# Mutating a minibinder against a cupin barrel

A phenylalanine in one of the target's loops sits amid the binding site, with histidines, acidic side chains and short stretches of strand around it. The target is a Cupin 2 conserved barrel domain protein from Thermodesulfobium, and the binder is an 84-residue minibinder that faces it with two helices.

Target sequence: MAKIGNSFEVENKKMEVDGAKGASIRWLITPEDGAPNFAMRMITIEPNGQSPAHSHDFEHEMFVLEGEATVVSDNSETKVSEGSFIFIKPGEFHTVKNTGTKVCRFLCMVPNYSIK

Starting binder: GGGEEEEEARRQAFLRRQRRKAKRYLETARERVRRELSASSIDYFEIMYQHFRSLASQGSEEAARDAEELRRELEELERRRARQ

The two are predicted to dock like this:
Amino acid sequence: MAKIGNSFEVENKKMEVDGAKGASIRWLITPEDGAPNFAMRMITIEPNGQSPAHSHDFEHEMFVLEGEATVVSDNSETKVSEGSFIFIKPGEFHTVKNTGTKVCRFLCMVPNYSIK
Amino acid sequence: GGGEEEEEARRQAFLRRQRRKAKRYLETARERVRRELSASSIDYFEIMYQHFRSLASQGSEEAARDAEELRRELEELERRRARQ
Repeated sequence: MAKIGNSFEVENKKMEVDGAKGASIRWLITPEDGAPNFAMRMITIEPNGQSPAHSHDFEHEMFVLEGEATVVSDNSETKVSEGSFIFIKPGEFHTVKNTGTKVCRFLCMVPNYSIK
Repeated sequence: GGGEEEEEARRQAFLRRQRRKAKRYLETARERVRRELSASSIDYFEIMYQHFRSLASQGSEEAARDAEELRRELEELERRRARQ
């Protein structure tokens, strides 16, 4: 049976990782659902918030659903908005900062081996 | 096992590579502060400092020591700005 639902009905958990500010996560599809390769998360960042500033040995594939943000990646800062896609290679330093006045929401896919 | 030693060696090699990158980006943050001591340049420095904290949490003892030094540097920058 397919897993079909509304993302806003999934629990929105505050991100407690060092460096996160005003950031929360909904785990939409995980290995517990039977997904063997990658997980799908929806990240919400409040105005003046940010995701953790880090680099990991795995990739992120992201798609902006709503709002605006600035992606700090290695030596660059790039504005993104609804419809933007973002690929972070393994090892790339990054953070997503919401420098706007409205919430920013984006999908973020990561490989299952990255999840602890 | 030997497999565990190899995995740990690869992990530490990864962390050392990321630390070298973090040091390069930190130098850019220092240049911004030298050019202009402002909330914006200090925020950028703090973001680069957070990179070291992340590496420390992943098991880099070297990055943990870096983070201690950078915390003190960040505090001094904040004090200097408050005097302006």

All structures here, and all verdicts on binding, come from computation rather than measurement. Each mutant is made from, and compared with, the best design so far, called the parent.

## Q58->H

Problem: What does Q58->H, in the binder's second helix, do to binding?

Solution: The mutant is expected to be a weaker binder. Q58 hydrogen-bonds to the backbone of target S55, and a shorter, stiffer histidine may not reach it. The mutant cannot be placed reliably on the target, so this remains an inference.

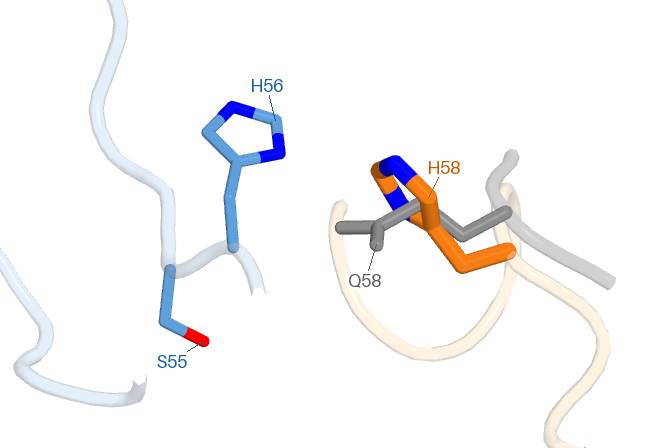
Q58->H beside target S55 and H56, with the old side chain gray, the new one orange and target residues blue. Only one of the repeated predictions is pictured each time, with dashes for its possible hydrogen bonds; the text goes by what most predictions agree on, which may be fewer bonds.

## F14->D

Problem: How does the binder fare with F14->D in its first helix?

Solution: This mutation is computed to be unfavorable. F14 rests against target H56, D57 and G91. Aspartate gives up that broad ring and could be repelled by D57, though the modelled complex is too uncertain to show it.

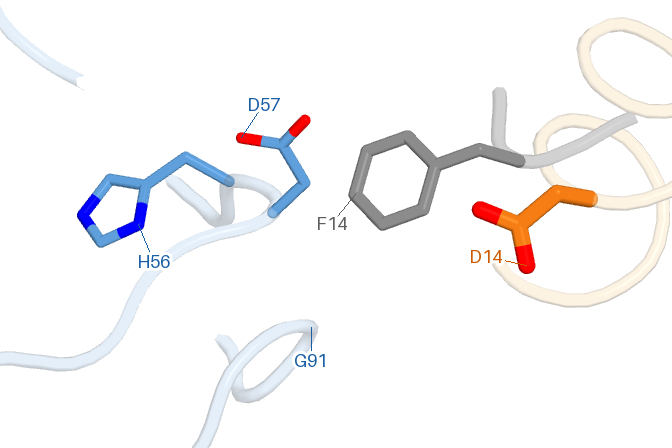
F14->D with target H56, D57 and G91.

## I47->L

Problem: Does I47->L, a swap of isomers in the second helix, matter?

Solution: Predicted binding is about the same. I47 touches target F93, T95 and K97, whereas leucine touches V72 and T95. One set of nonpolar contacts seems to replace another of similar worth, and the parent is kept.

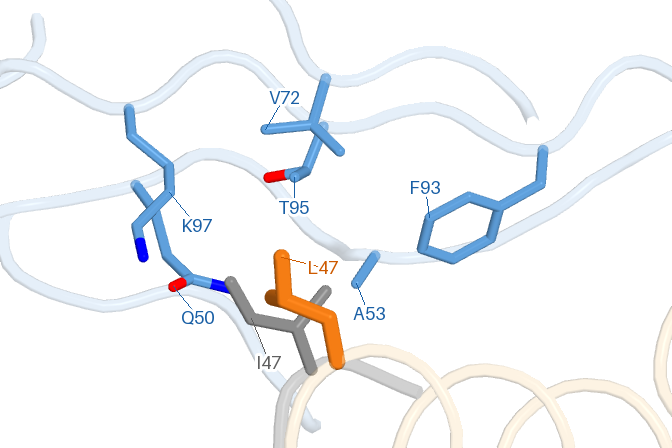
I47->L with target V72, F93, T95 and K97.

## K21->E

Problem: What follows from reversing a first-helix charge with K21->E?

Solution: It is predicted to impair binding. K21 forms a salt bridge with target D74 and a hydrogen bond to the backbone of G91. Glutamate can replace neither and would bring like charges together, although no dependable structure emerges to check this.

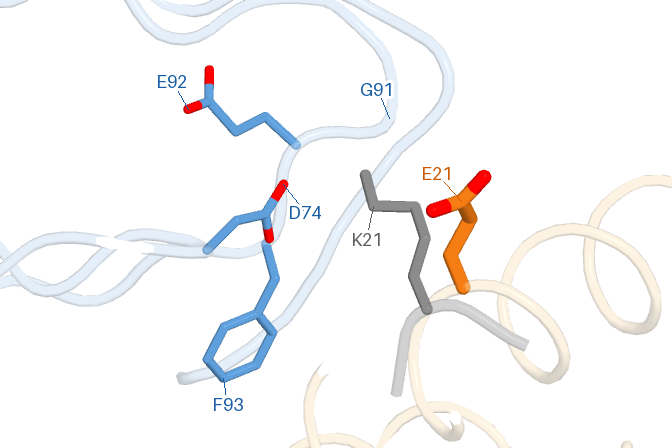
K21->E with target D74, G91, E92 and F93.

## H51->Y

Problem: What is the effect of a larger ring in the second helix, H51->Y?

Solution: The result is a predicted loss. Like H51, tyrosine hydrogen-bonds to target S55 and lies against S55 and F93, and it also reaches H54. Binder K21 and Q50 gain contact with target D74 and G19 respectively, but binder Y25 loses its hydrogen bond to D74. The larger ring may shift the binder, though the contacts do not clearly explain the loss.

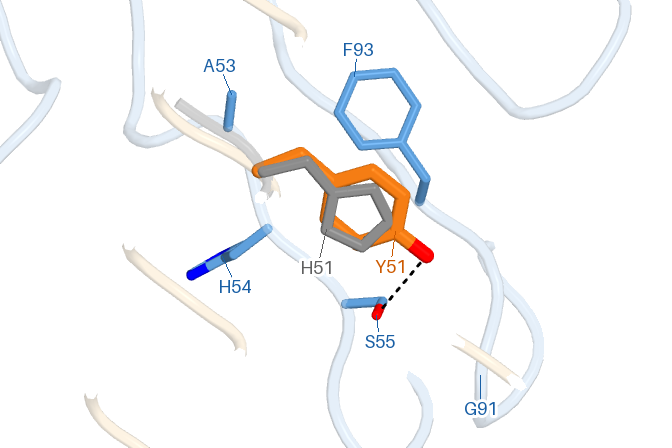
H51->Y with target H54, S55 and F93.

## Q18->H

Problem: Can histidine stand in for glutamine in the first helix, as Q18->H?

Solution: The mutation is expected to reduce affinity. Q18 hydrogen-bonds to target S55 and leans on G91. A rigid ring may not reproduce the geometry of the flexible amide, but the mutant's position on the target is left unresolved.

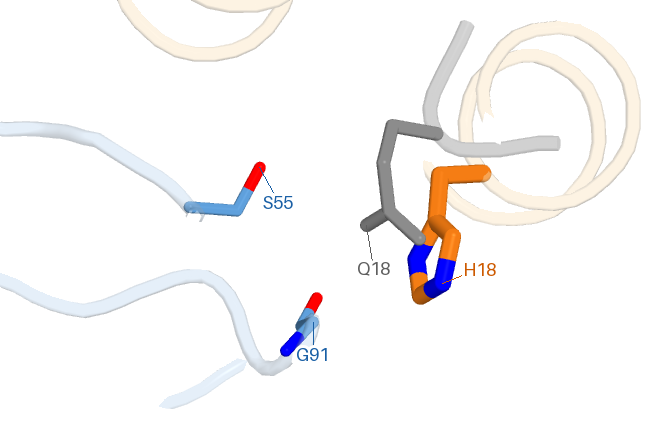
Q18->H with target S55 and G91.

## I47->M

Problem: How does an unbranched side chain, I47->M, compare?

Solution: A weaker binder is expected. Methionine meets target V72 and K97 but gives up isoleucine's contacts with F93 and T95. Leucine retains T95, so the flexible methionine may simply fit this strand surface less well.

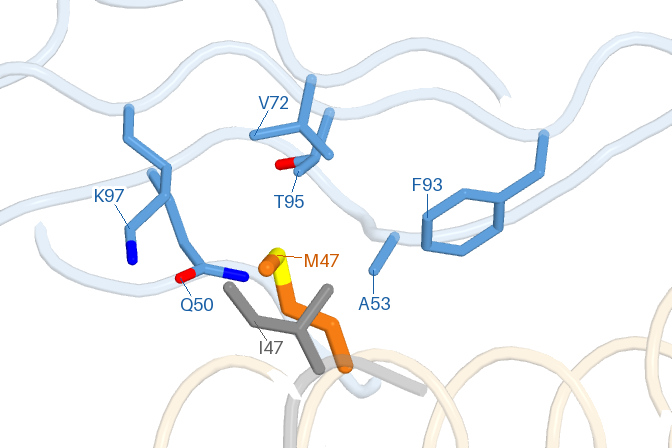
I47->M with target V72, F93, T95 and K97.

## R32->H

Problem: What does R32->H, farther along the first helix, change?

Solution: Binding is predicted to suffer. R32 forms a salt bridge with target E77, on a strand. Histidine is shorter and mostly uncharged, so it probably cannot keep that pairing; the computation settles on no trustworthy arrangement.

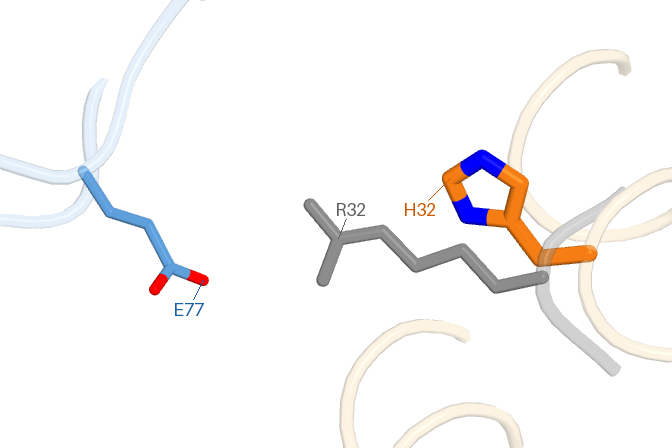
R32->H with target E77.

## K21->S

Problem: What happens with a small, neutral residue, K21->S?

Solution: This is computed to be unfavorable. Serine lacks the reach and charge with which lysine engages target D74 and G91, and the complex is again uncertain. Since a neutral replacement also loses, repulsion alone is unlikely to explain K21->E: lysine's own bonds appear to matter.

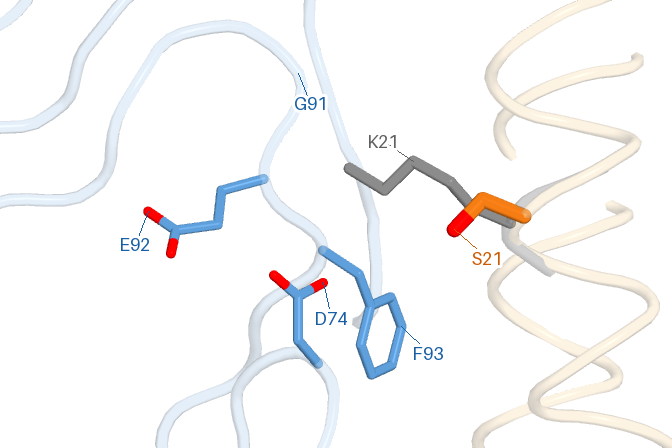
K21->S with target D74 and G91.

## M48->A

Problem: How does trimming the second helix with M48->A affect binding?

Solution: The mutant is expected to bind more weakly. M48 lies against target F93, and alanine would probably leave part of that ring uncovered. No reliable binding geometry is found to confirm this.

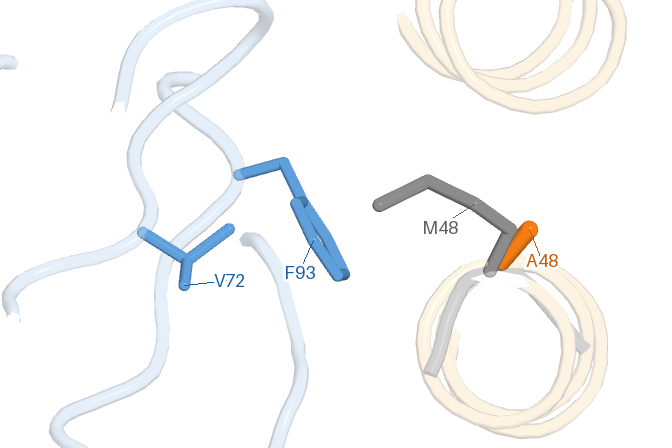
M48->A with target V72 and F93.

## Y25->M

Problem: What comes of Y25->M in the first helix?

Solution: It is predicted to improve binding. Y25 hydrogen-bonds to target D74 and touches D74 and N75. Methionine gives up the hydrogen bond and N75, stays against D74 and reaches F93, while binder K21 settles closer against D74. Nonpolar contact with F93 plausibly outweighs the lost bond. This mutant becomes the parent.

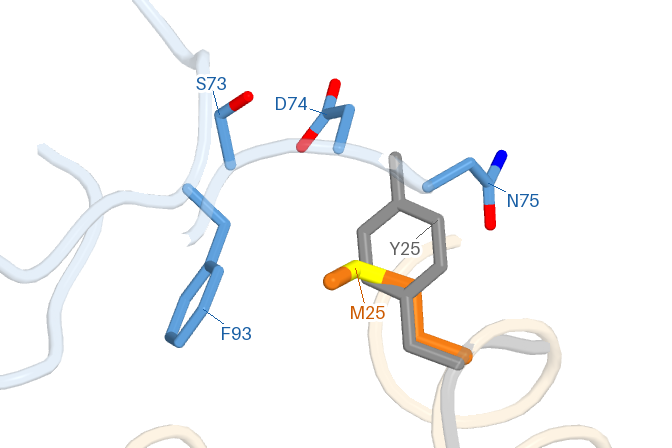
Y25->M with target D74, N75 and F93.

## H51->V

Problem: How does the new parent respond to H51->V?

Solution: A large loss is predicted. In this parent, H51 contacts target H54, S55 and F93 and hydrogen-bonds to S55; valine keeps only F93. Binder Q18, K21 and A22 come into contact with F93 as I47 and M48 leave it, and binder Q50 loses target A53. Together with the tyrosine result, this suggests that histidine's size and polarity hold the helices in register.

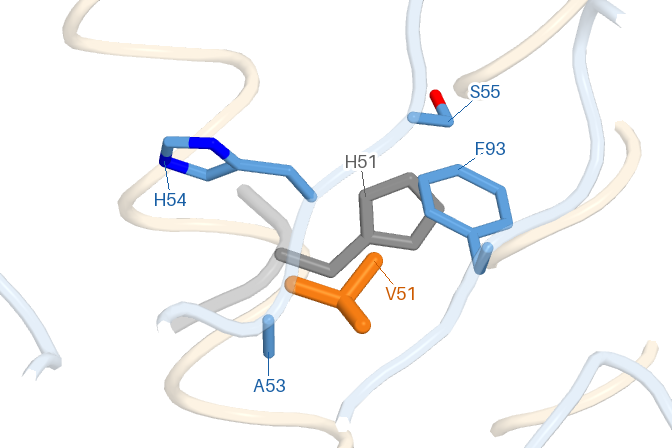
H51->V with target H54, S55 and F93.

## Q18->S

Problem: Does a shorter polar side chain, Q18->S, make a difference?

Solution: It is expected to reduce affinity. Q18 here hydrogen-bonds to both target S55 and the backbone of G91. Serine only grazes S55, and binder H51 also stops packing against S55. Linking these loops seems to need glutamine's length and amide.

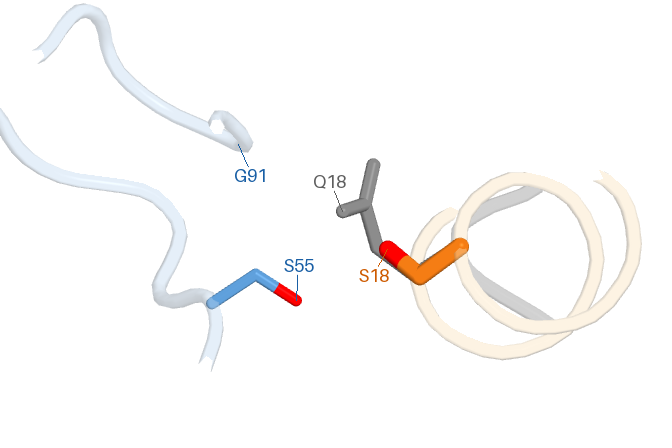
Q18->S with target S55 and G91.

## I47->A

Problem: What happens when I47->A removes most of the side chain?

Solution: Computed binding is essentially unchanged. Alanine merely brushes target A53, F93 and K97, and binder Q50 loses its hydrogen bond to target Q50. The contacts do not explain this tolerance, but isoleucine's bulk appears dispensable. The parent stays.

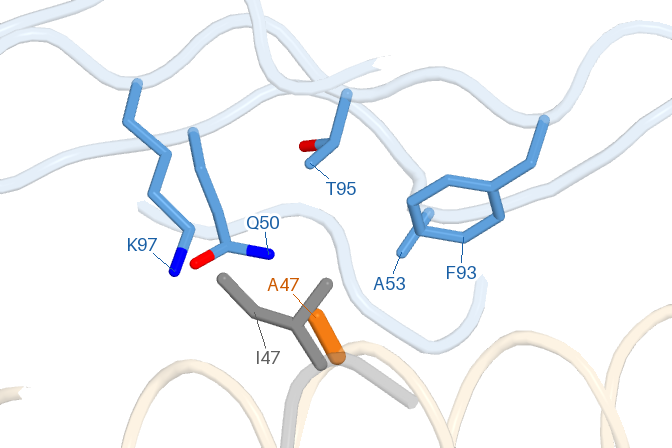
I47->A with target A53, F93, T95 and K97.

## F14->K

Problem: What does a positive charge, F14->K, do in the first helix?

Solution: The mutant is expected to be a much weaker binder. Lysine forms a salt bridge with target D57 but abandons H56 and G91. Binder Q18 loses its bond to S55 and its packing on G91, and K21 its packing on D74. The charge pair apparently cannot replace a ring that supports neighboring contacts.

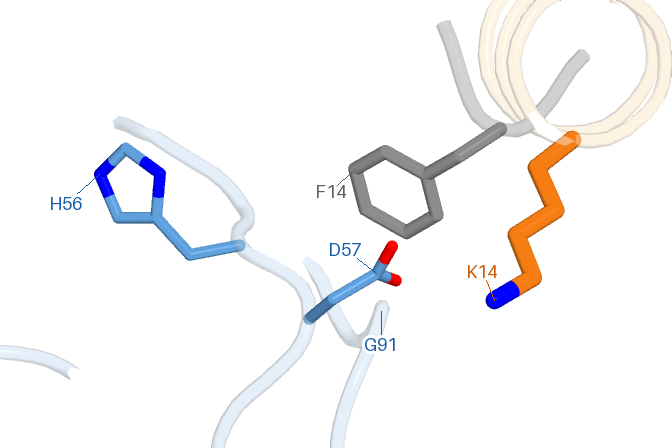
F14->K with target H56, D57 and G91.

## I47->L

Problem: How does I47->L fare in the parent that carries M25?

Solution: This time it is a predicted gain. As before, target F93, T95 and K97 are exchanged for V72 and T95, so these contacts do not explain the different outcome. Perhaps leaving F93 costs less once M25 covers it. The mutant becomes the parent.

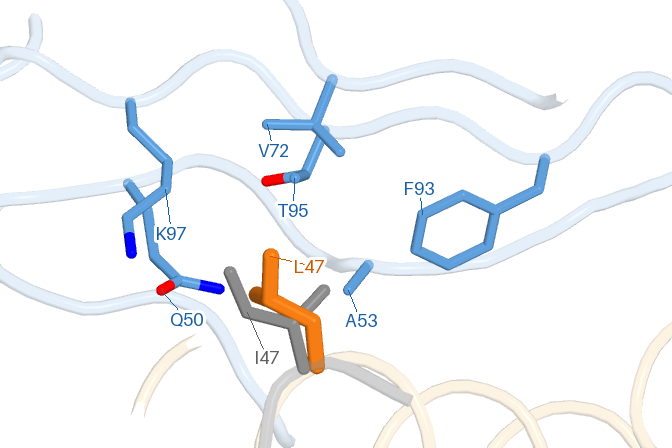
I47->L with target V72, F93, T95 and K97.

## F14->I

Problem: What results from an aliphatic replacement, F14->I?

Solution: It is computed to be strongly unfavorable. Isoleucine makes only glancing contact with target D57 and none with H56 or G91, and binder Q18 loses its hold on both S55 and G91. With acidic, basic and aliphatic replacements all predicted to lose, the flat ring's shape seems to matter beyond hydrophobicity alone.

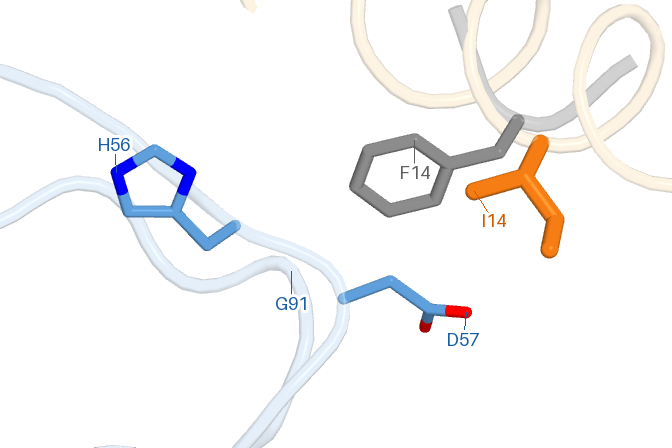
F14->I with target H56, D57 and G91.

## The resulting design

The best design carries Y25->M/I47->L. It is predicted to bind far better than the start, and its interface is modelled with confidence.

Final binder: GGGEEEEEARRQAFLRRQRRKAKRMLETARERVRRELSASSIDYFELMYQHFRSLASQGSEEAARDAEELRRELEELERRRARQ

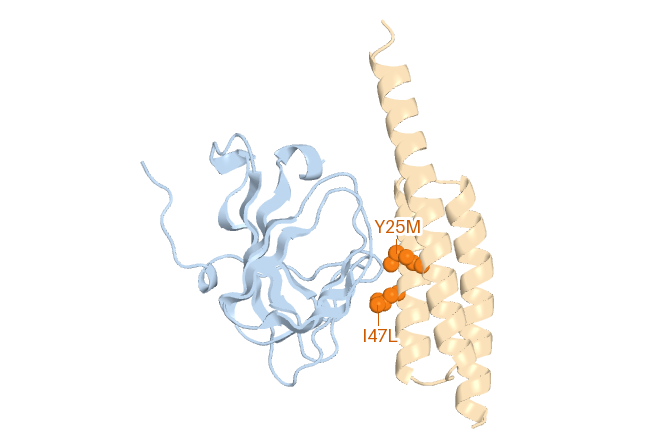
The final complex, with the target pale blue, the binder pale orange and the Y25->M/I47->L side chains as orange spheres.

## What this target wants

The predictions favor nonpolar cover for target F93, supplied by methionines at binder positions 25 and 48. Beside them, position 47 does best with leucine against target V72 and T95, at least when M25 is present; alanine is tolerated there, while methionine is disfavored.

Along the target's loops, the predictions favor an aromatic ring at binder position 14 against H56, D57 and G91, glutamine at 18 linking S55 and G91, and histidine at 51 spanning H54, S55 and F93. Glutamine at 58 adds a bond to the S55 backbone. The target's acidic residues suit long, positive partners: binder K21 for D74 and R32 for E77. Binder R53 likewise pairs with target D18, though it is not tested by mutation.

The changes to avoid, by these predictions, are above all replacing the F14 ring or shrinking H51. Enlarging H51, trimming M48, shortening or stiffening the glutamines at 18 and 58, and removing the charge of K21 or R32 are also expected to weaken binding.